Side-chain changes in a nanobody against a Nonomuraea anti-sigma factor antagonist

The target is an anti-sigma factor antagonist from Nonomuraea.

Target sequence: MQRGDSDALVRLTGDLDKLTAPLLKDALVRLFTEGRVAVVIDVAELDFCDSSGLWVLVEHQRRVSAHAGSLGIVNVHGVLQRVLDVTGLKAAFDRVVPAEL

Starting nanobody, numbered sequentially rather than by an antibody scheme: EVQLVESGGGVVQPGGSLRLSCAASGFTFSSILMYWYRQAAGIERELIASISSRGRIYYVDSVKGRFTISRDNSENTMYLQMNSLRAEDTGLYYCAAVEDTGGLTVVVEDDLYWGQGTLVTVSS

Computed backbone of the complex, before any changes:
Amino acid sequence: MQRGDSDALVRLTGDLDKLTAPLLKDALVRLFTEGRVAVVIDVAELDFCDSSGLWVLVEHQRRVSAHAGSLGIVNVHGVLQRVLDVTGLKAAFDRVVPAEL
Amino acid sequence: EVQLVESGGGVVQPGGSLRLSCAASGFTFSSILMYWYRQAAGIERELIASISSRGRIYYVDSVKGRFTISRDNSENTMYLQMNSLRAEDTGLYYCAAVEDTGGLTVVVEDDLYWGQGTLVTVSS
């Protein structure tokens, strides 16, 4: 699948936690209100993700799915990879791609 | 007014080196996350490297080991040292930036500030 098939690529840099999750939520809601419902989240530069961050992603997948959209996550590594593996929440997302190397 | 100005592009033989610069000005914050993108003919513009205000660095696989990104925060200038250049490195190299809030930066490409690009040609 080519990058041009998504409505938006969202790159995350830093820590996704209770304090920062609203920043992601606000950006995703903005994309949704613009009608951009095929979203790919690139987490190559994401250092940390806790349950607050994960919930924002799950909630948004549900939102876009209800409108014929999708939410994929690419370059998954580190803490997010472990959390997705342990919880089985990969199945909640339309596409989950691990980081190379 | 926000400006990003690239320089250092040119024509070089395969195996050669070039050093690109990107001077940033006009930002309302002291911290920015900066990027190099490149666009080869007939291909969509692609990210190749990034550097945060705190020095966190990312490279795509195709340039790892050959390219080195760096920045001078006192001059708001980012650099890309390109070594072992190949024909497939030919393209228009863009500097891009966004405000780095320190905790989480959420980057949608249409929110980036862009330079005009500097052309790199690697010809045999």

All structures and effects on binding described here are computed predictions, not measurements.

The first mutant, L33T in the binder's CDR1, ranks worse than the starting design. Leu33 rests against target Thr13, whereas the shorter, more polar threonine makes no lasting contact with the target. Losing that contact may be the cost here, although one substitution cannot show that the position requires leucine. Leu33 stays.

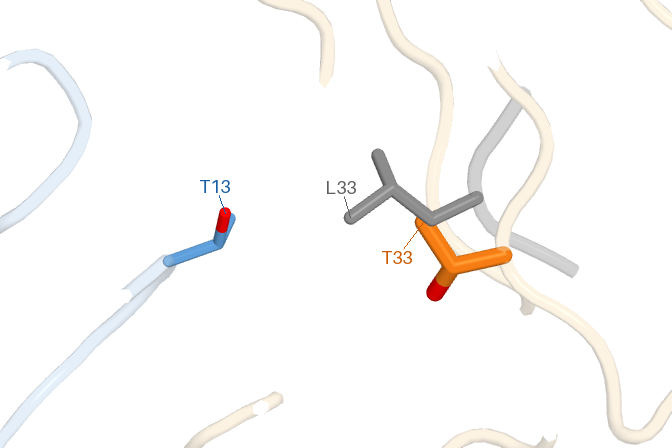
L33T beside target Thr13, with the old side chain in gray, the new one in orange and the target in blue. Each close-up shows one of several predicted models, with close polar atoms joined by dashes; the text goes by what most predictions agree on, which may be fewer bonds.

I32Y, at the neighboring CDR1 position, ranks far better and becomes the best design so far. Neither isoleucine nor tyrosine is in steady contact with the target, so direct contacts do not explain the gain. The aromatic ring might help settle the binder's own loops, but that is conjecture.

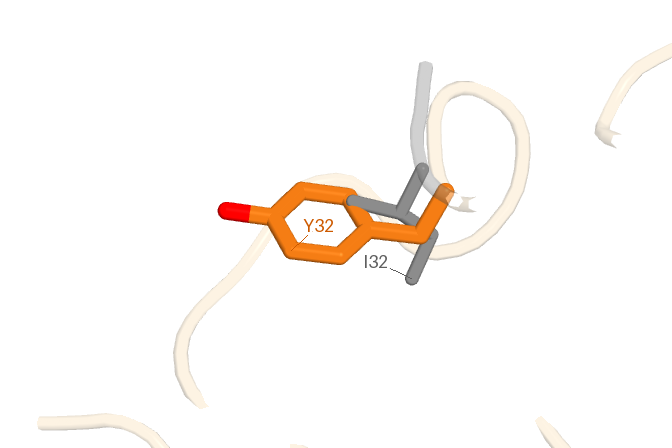
I32Y, with no target residue near enough to be drawn.

L33T+E109Y pairs a CDR1 change with one in CDR3, and it ranks far worse than the I32Y design. Binder position 33 again loses target Thr13. Tyr109 preserves the backbone hydrogen bond and packing that Glu109 has with target Leu9, but an uncharged ring cannot replace the salt bridge to target Arg11. Both losses may contribute, and neither change is kept.

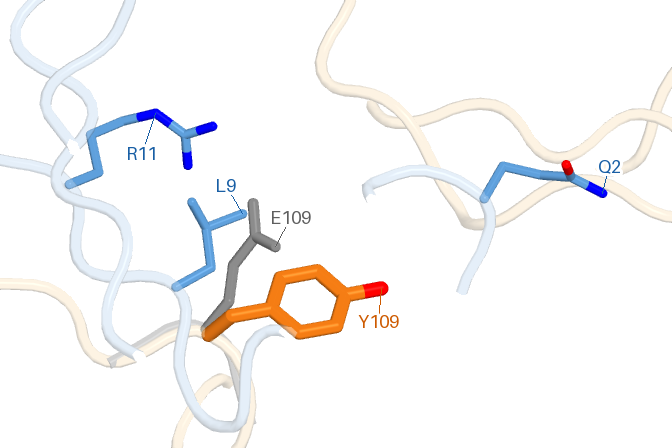
E109Y with target Gln2, Leu9 and Arg11.

With V108T in CDR3, the design ranks far worse. Binder Val108 sits against Leu31 in a target helix, while threonine only grazes that residue and target Leu9 and Val10. Elsewhere, binder Asp111 loses its salt bridge to target Arg30, and binder Arg56 no longer leans on target Glu45. Threonine has nearly the shape of valine, with a hydroxyl replacing a methyl, so the likely problem is a polar group in a hydrophobic site. Valine stays.

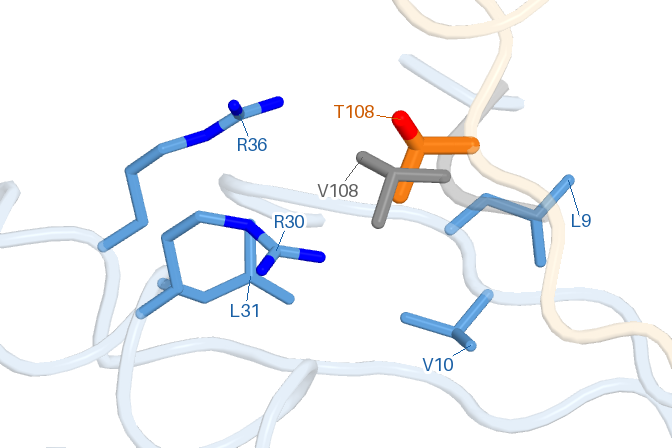
V108T among target Leu9, Val10, Arg30, Leu31 and Arg36.

The mutant L33S+V107T, changed in CDR1 and CDR3, ranks far worse and is set aside. Serine at binder position 33 does not hold the contact with target Thr13. Thr107 keeps the backbone hydrogen bond that valine makes with Arg11 in a target strand, as is reasonable for a bond between main-chain atoms. Both changes replace a hydrophobic side chain with a polar one, and their shares of the penalty cannot be separated.

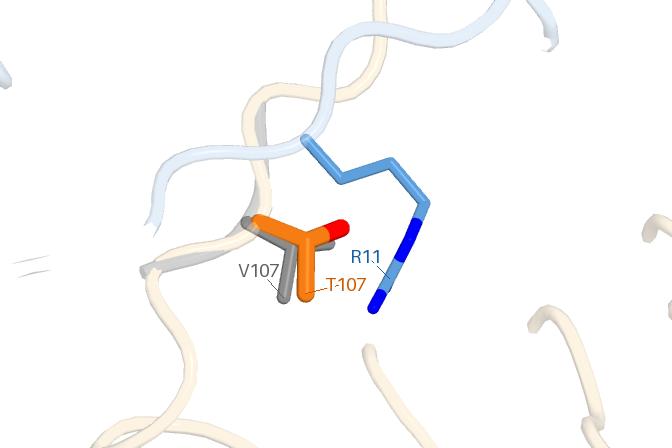
V107T next to target Arg11.

G103F in CDR3 ranks about the same as the best design so far. The backbone hydrogen bond to target Asp15 survives, and the neighboring binder Leu104 trades its contact with target Leu16 for one with Gly14. There appears to be room for a large ring, but it gains no steady contact of its own. Gly103 is retained.

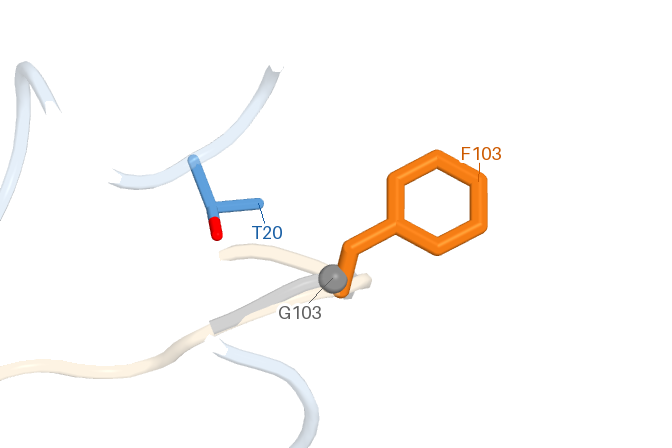
G103F near target Thr20.

V107M, also in CDR3, ranks better and is carried forward with I32Y. Methionine keeps the backbone hydrogen bond to target Arg11 and also lies against that residue. Arginine has a hydrocarbon stem beneath its charged tip, a suitable surface for a flexible nonpolar side chain. Further along the loop, binder Asp110 gains a hydrogen bond to the backbone of target Leu9, and binder Asp111 gains a salt bridge to target Arg36. Any of these additions could contribute.

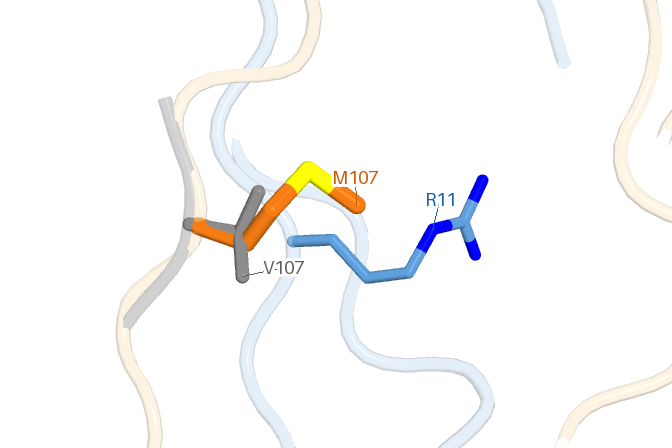
V107M alongside target Arg11.

The CDR3 change D111E leaves the ranking essentially unchanged. Glutamate forms the same salt bridges as aspartate, to target Arg30 and Arg36, but its longer side chain brings negative charge close to target Glu34. Binder Asp110 also loses its salt bridge to target Arg3 and its hydrogen bond to target Leu9. Either acid seems to serve at position 111, and the best design so far keeps aspartate.

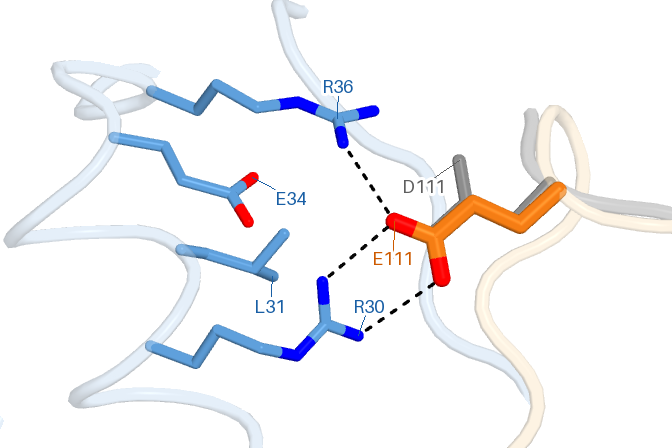
D111E with target Arg30, Leu31, Glu34 and Arg36.

V108Y puts an aromatic ring into CDR3, and the mutant ranks far worse. Tyrosine still meets target Leu31 and reaches Val10 and Arg30 as well. However, binder Asp110 loses its links to target Arg3 and Leu9, and binder Arg56 loses a salt bridge to target Glu45. The ring may be too bulky to fit without shifting the binder. Together with V108T, this suggests that the site suits a side chain that is both small and nonpolar, and Val108 remains.

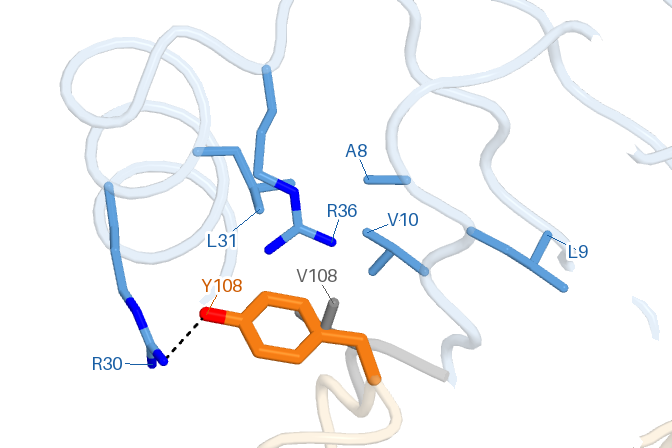
V108Y among target Ala8, Leu9, Val10, Arg30, Leu31 and Arg36.

L33D+D111E, spanning CDR1 and CDR3, ranks about level with the best design so far and is not adopted. Binder Asp33 only brushes target Thr13. Glu111 behaves as it does alone, pairing with target Arg30 and Arg36 while binder Asp110 loses the same links, and binder Arg56 gains packing against target Asp47. This result limits the lesson of L33T: a polar residue at position 33 can be tolerated, at least in this combination. The contacts do not clearly explain why aspartate fares differently from threonine.

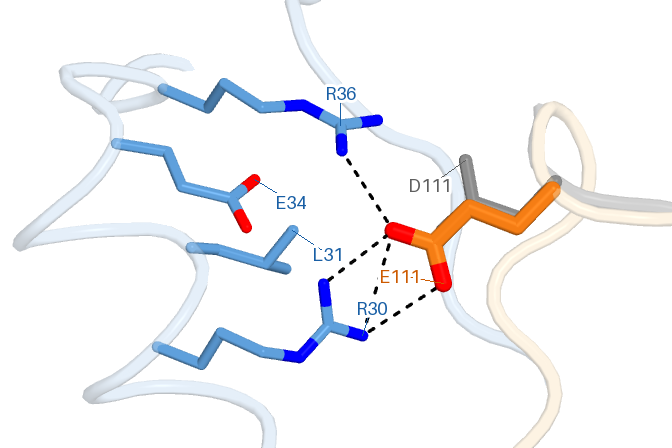
The D111E change of this pair, with target Arg30, Leu31, Glu34 and Arg36.

With D111S in CDR3, the mutant ranks worse, and the change is dropped. Short, neutral serine gives up the salt bridges to target Arg30 and Arg36 and finds no stable contact in their place. Binder Asp110 loses its links to target Arg3 and Leu9 too, but that also happens with D111E at no evident cost. The comparison points to the negative charge at position 111 as the feature that matters.

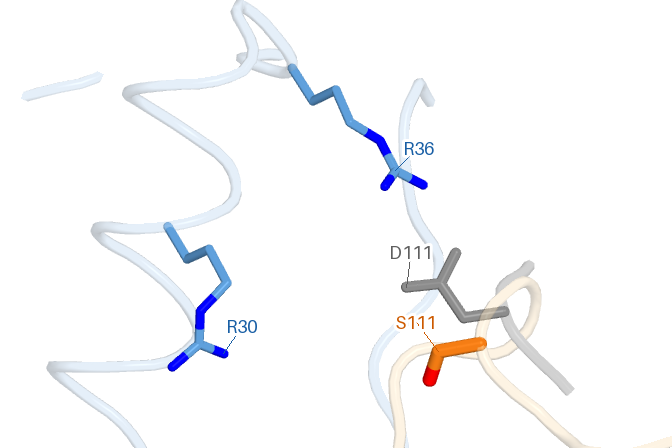
D111S with target Arg30 and Arg36.

Y58L in CDR2 ranks far worse. Binder Tyr58 lies across Ala44 and Glu45 in a target loop, whereas leucine touches only Glu45. The salt bridge from binder Arg56 to that same glutamate also disappears. A broad, flat ring probably covers this loop better than a branched side chain does, and it may help position Arg56. Tyrosine is kept.

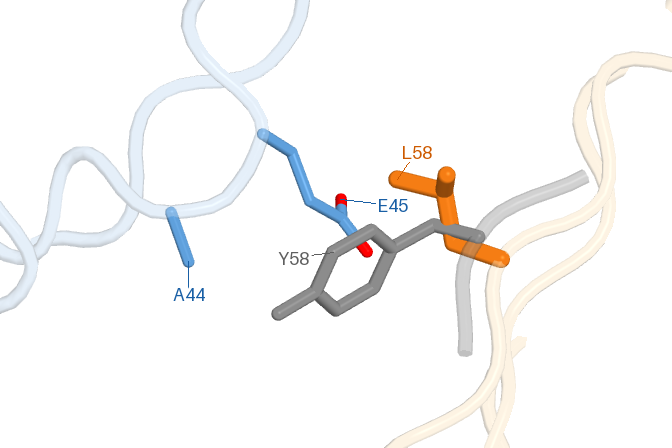
Y58L beside target Ala44 and Glu45.

V98T+D111E, both in CDR3, ranks better, and the pair joins I32Y and V107M in the best design so far. Binder position 98 has no persistent target contact as either valine or threonine, and Glu111 again bridges to target Arg30 and Arg36 while sitting near Glu34. Binder Arg56 gains a hydrogen bond to the backbone of target Glu45. Meanwhile, binder Leu104 leaves target Leu16, and binder Glu109 and Asp110 lose salt bridges to target Arg11 and Arg3, respectively. Since D111E alone makes little difference to the same parent design, V98T appears to supply the gain, at least alongside Glu111. Its effect is presumably indirect, perhaps through the shape of the loop.

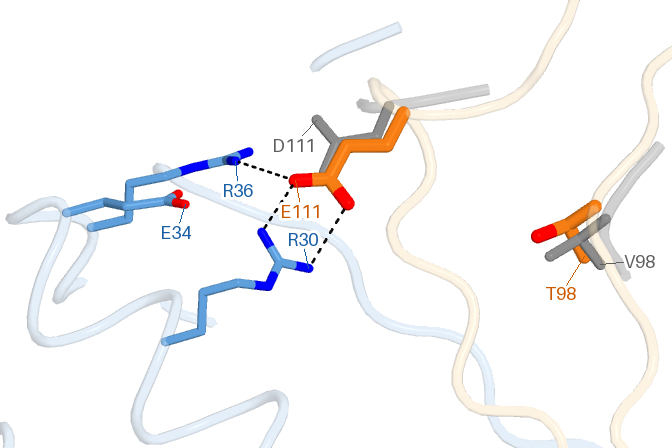
V98T+D111E with target Arg30, Glu34 and Arg36.

M107V restores the starting residue at this CDR3 position and ranks about the same, so methionine stays. In this setting valine, like methionine, both bonds to the backbone of target Arg11 and nestles against it. That arginine also gains packing from binder Tyr35, a hydrogen bond from Tyr37 and a salt bridge from Glu109, while binder Val106 loses touch with target Ala27. Methionine's earlier advantage thus seems to depend on context, fading when Arg11 is well engaged without it.

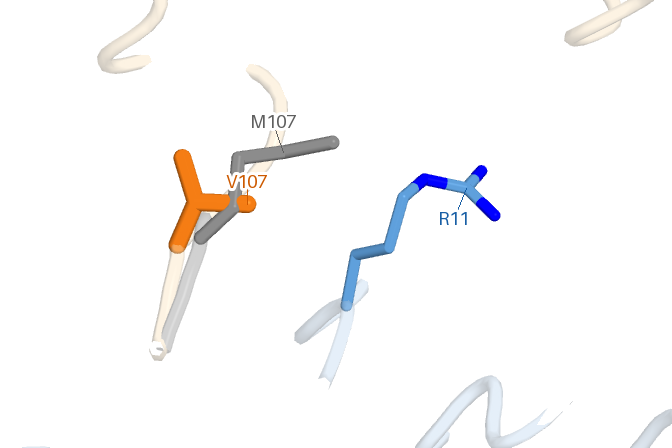
M107V next to target Arg11.

V108T+E109D changes adjacent CDR3 residues and ranks far worse. Beforehand, binder Val108 contacts target Leu31, and binder Glu109 makes a salt bridge to target Arg3 along with packing and a backbone hydrogen bond to target Leu9. The mutant cannot be placed reliably on the target, so its contacts are unknown. The outcome agrees with that of V108T alone, but the effect of shortening residue 109 is not isolated. Neither change is adopted.

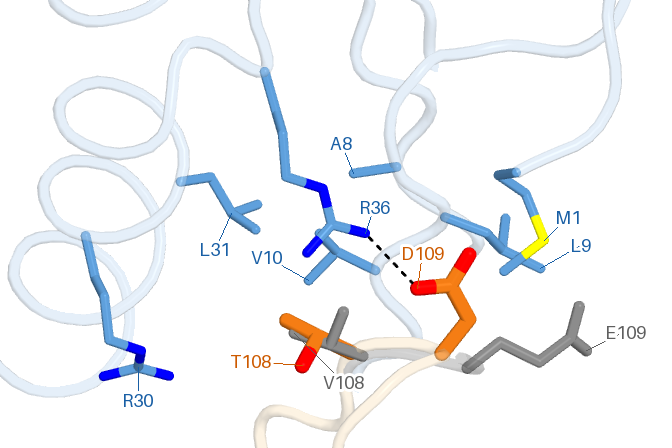
V108T+E109D with target Met1, Ala8, Leu9, Val10, Arg30, Leu31 and Arg36.

The CDR3 pair G103P+T105Q ranks worse and is not kept. The two positions retain their backbone hydrogen bonds to target Asp15 and Thr13, respectively, and proline adds a contact with target Thr20. However, binder Leu33 parts from target Thr13, and binder Val106 from target Ala27. Proline restricts the backbone, and glutamine lacks the branching that suits threonine to an extended strand, so either could alter how the loop sits.

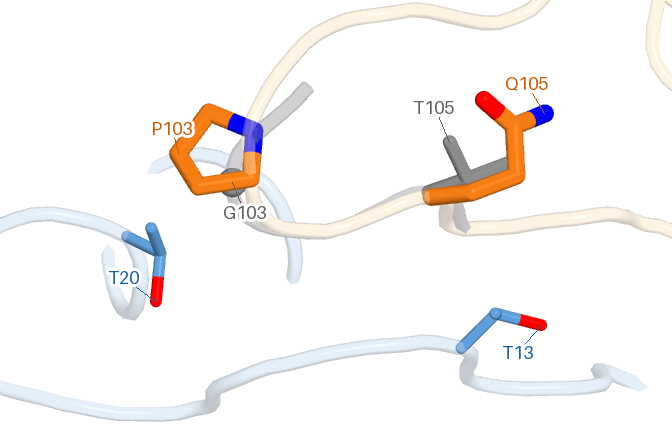
G103P+T105Q with target Thr13 and Thr20.

The best design overall is I32Y+V98T+V107M+D111E. It ranks far better than the start, and its interface is predicted with confidence.

Its sequence: EVQLVESGGGVVQPGGSLRLSCAASGFTFSSYLMYWYRQAAGIERELIASISSRGRIYYVDSVKGRFTISRDNSENTMYLQMNSLRAEDTGLYYCAATEDTGGLTVMVEDELYWGQGTLVTVSS

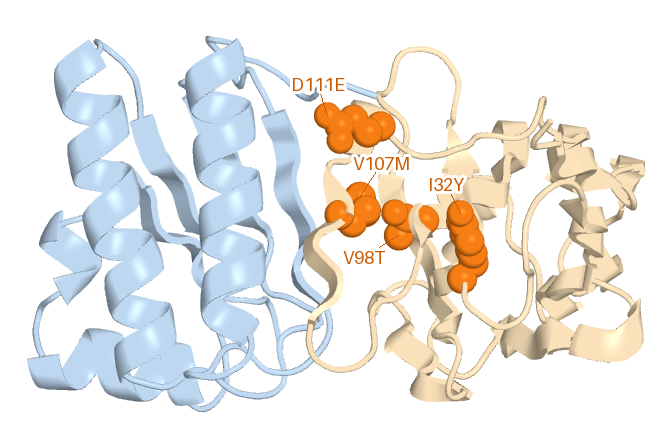
The whole final complex, with the target in pale blue, the binder in pale orange and the side chains that differ from the start as orange spheres.

The predictions favor a binder whose CDR3 runs along the target's strand and the loop after it, with binder residues 103, 105, 107 and 109 making backbone hydrogen bonds to target Asp15, Thr13, Arg11 and Leu9. The nonpolar side chains between them reach the target helix: binder Leu104 meets Thr20, Val106 meets Leu23, Leu24 and Ala27, and Val108 meets Leu31. Position 108 favors compact, hydrophobic valine, while position 107 accepts methionine or valine in the final setting.

Around this stretch, the predictions favor complementary charges and an aromatic ring in CDR2. Either acid at binder position 111 pairs with target Arg30 and Arg36, and binder Glu109 and Asp110 pair with target Arg3 and Arg36, respectively. Binder Arg56 faces the acidic target residues Glu45 and Asp47, while binder Tyr58 covers target Ala44 and Glu45. Tyr32 and Thr98 in the binder are favored despite having no steady target contact, the latter tested only with Glu111.

The changes predicted to weaken binding are threonine or tyrosine at 108, leucine at 58, serine at 111 and threonine at 33, along with the pairs L33T+E109Y, L33S+V107T, V108T+E109D and G103P+T105Q. Against this target, a side chain that adds contacts of its own can still rank worse, so each change needs judging by the whole modelled interface.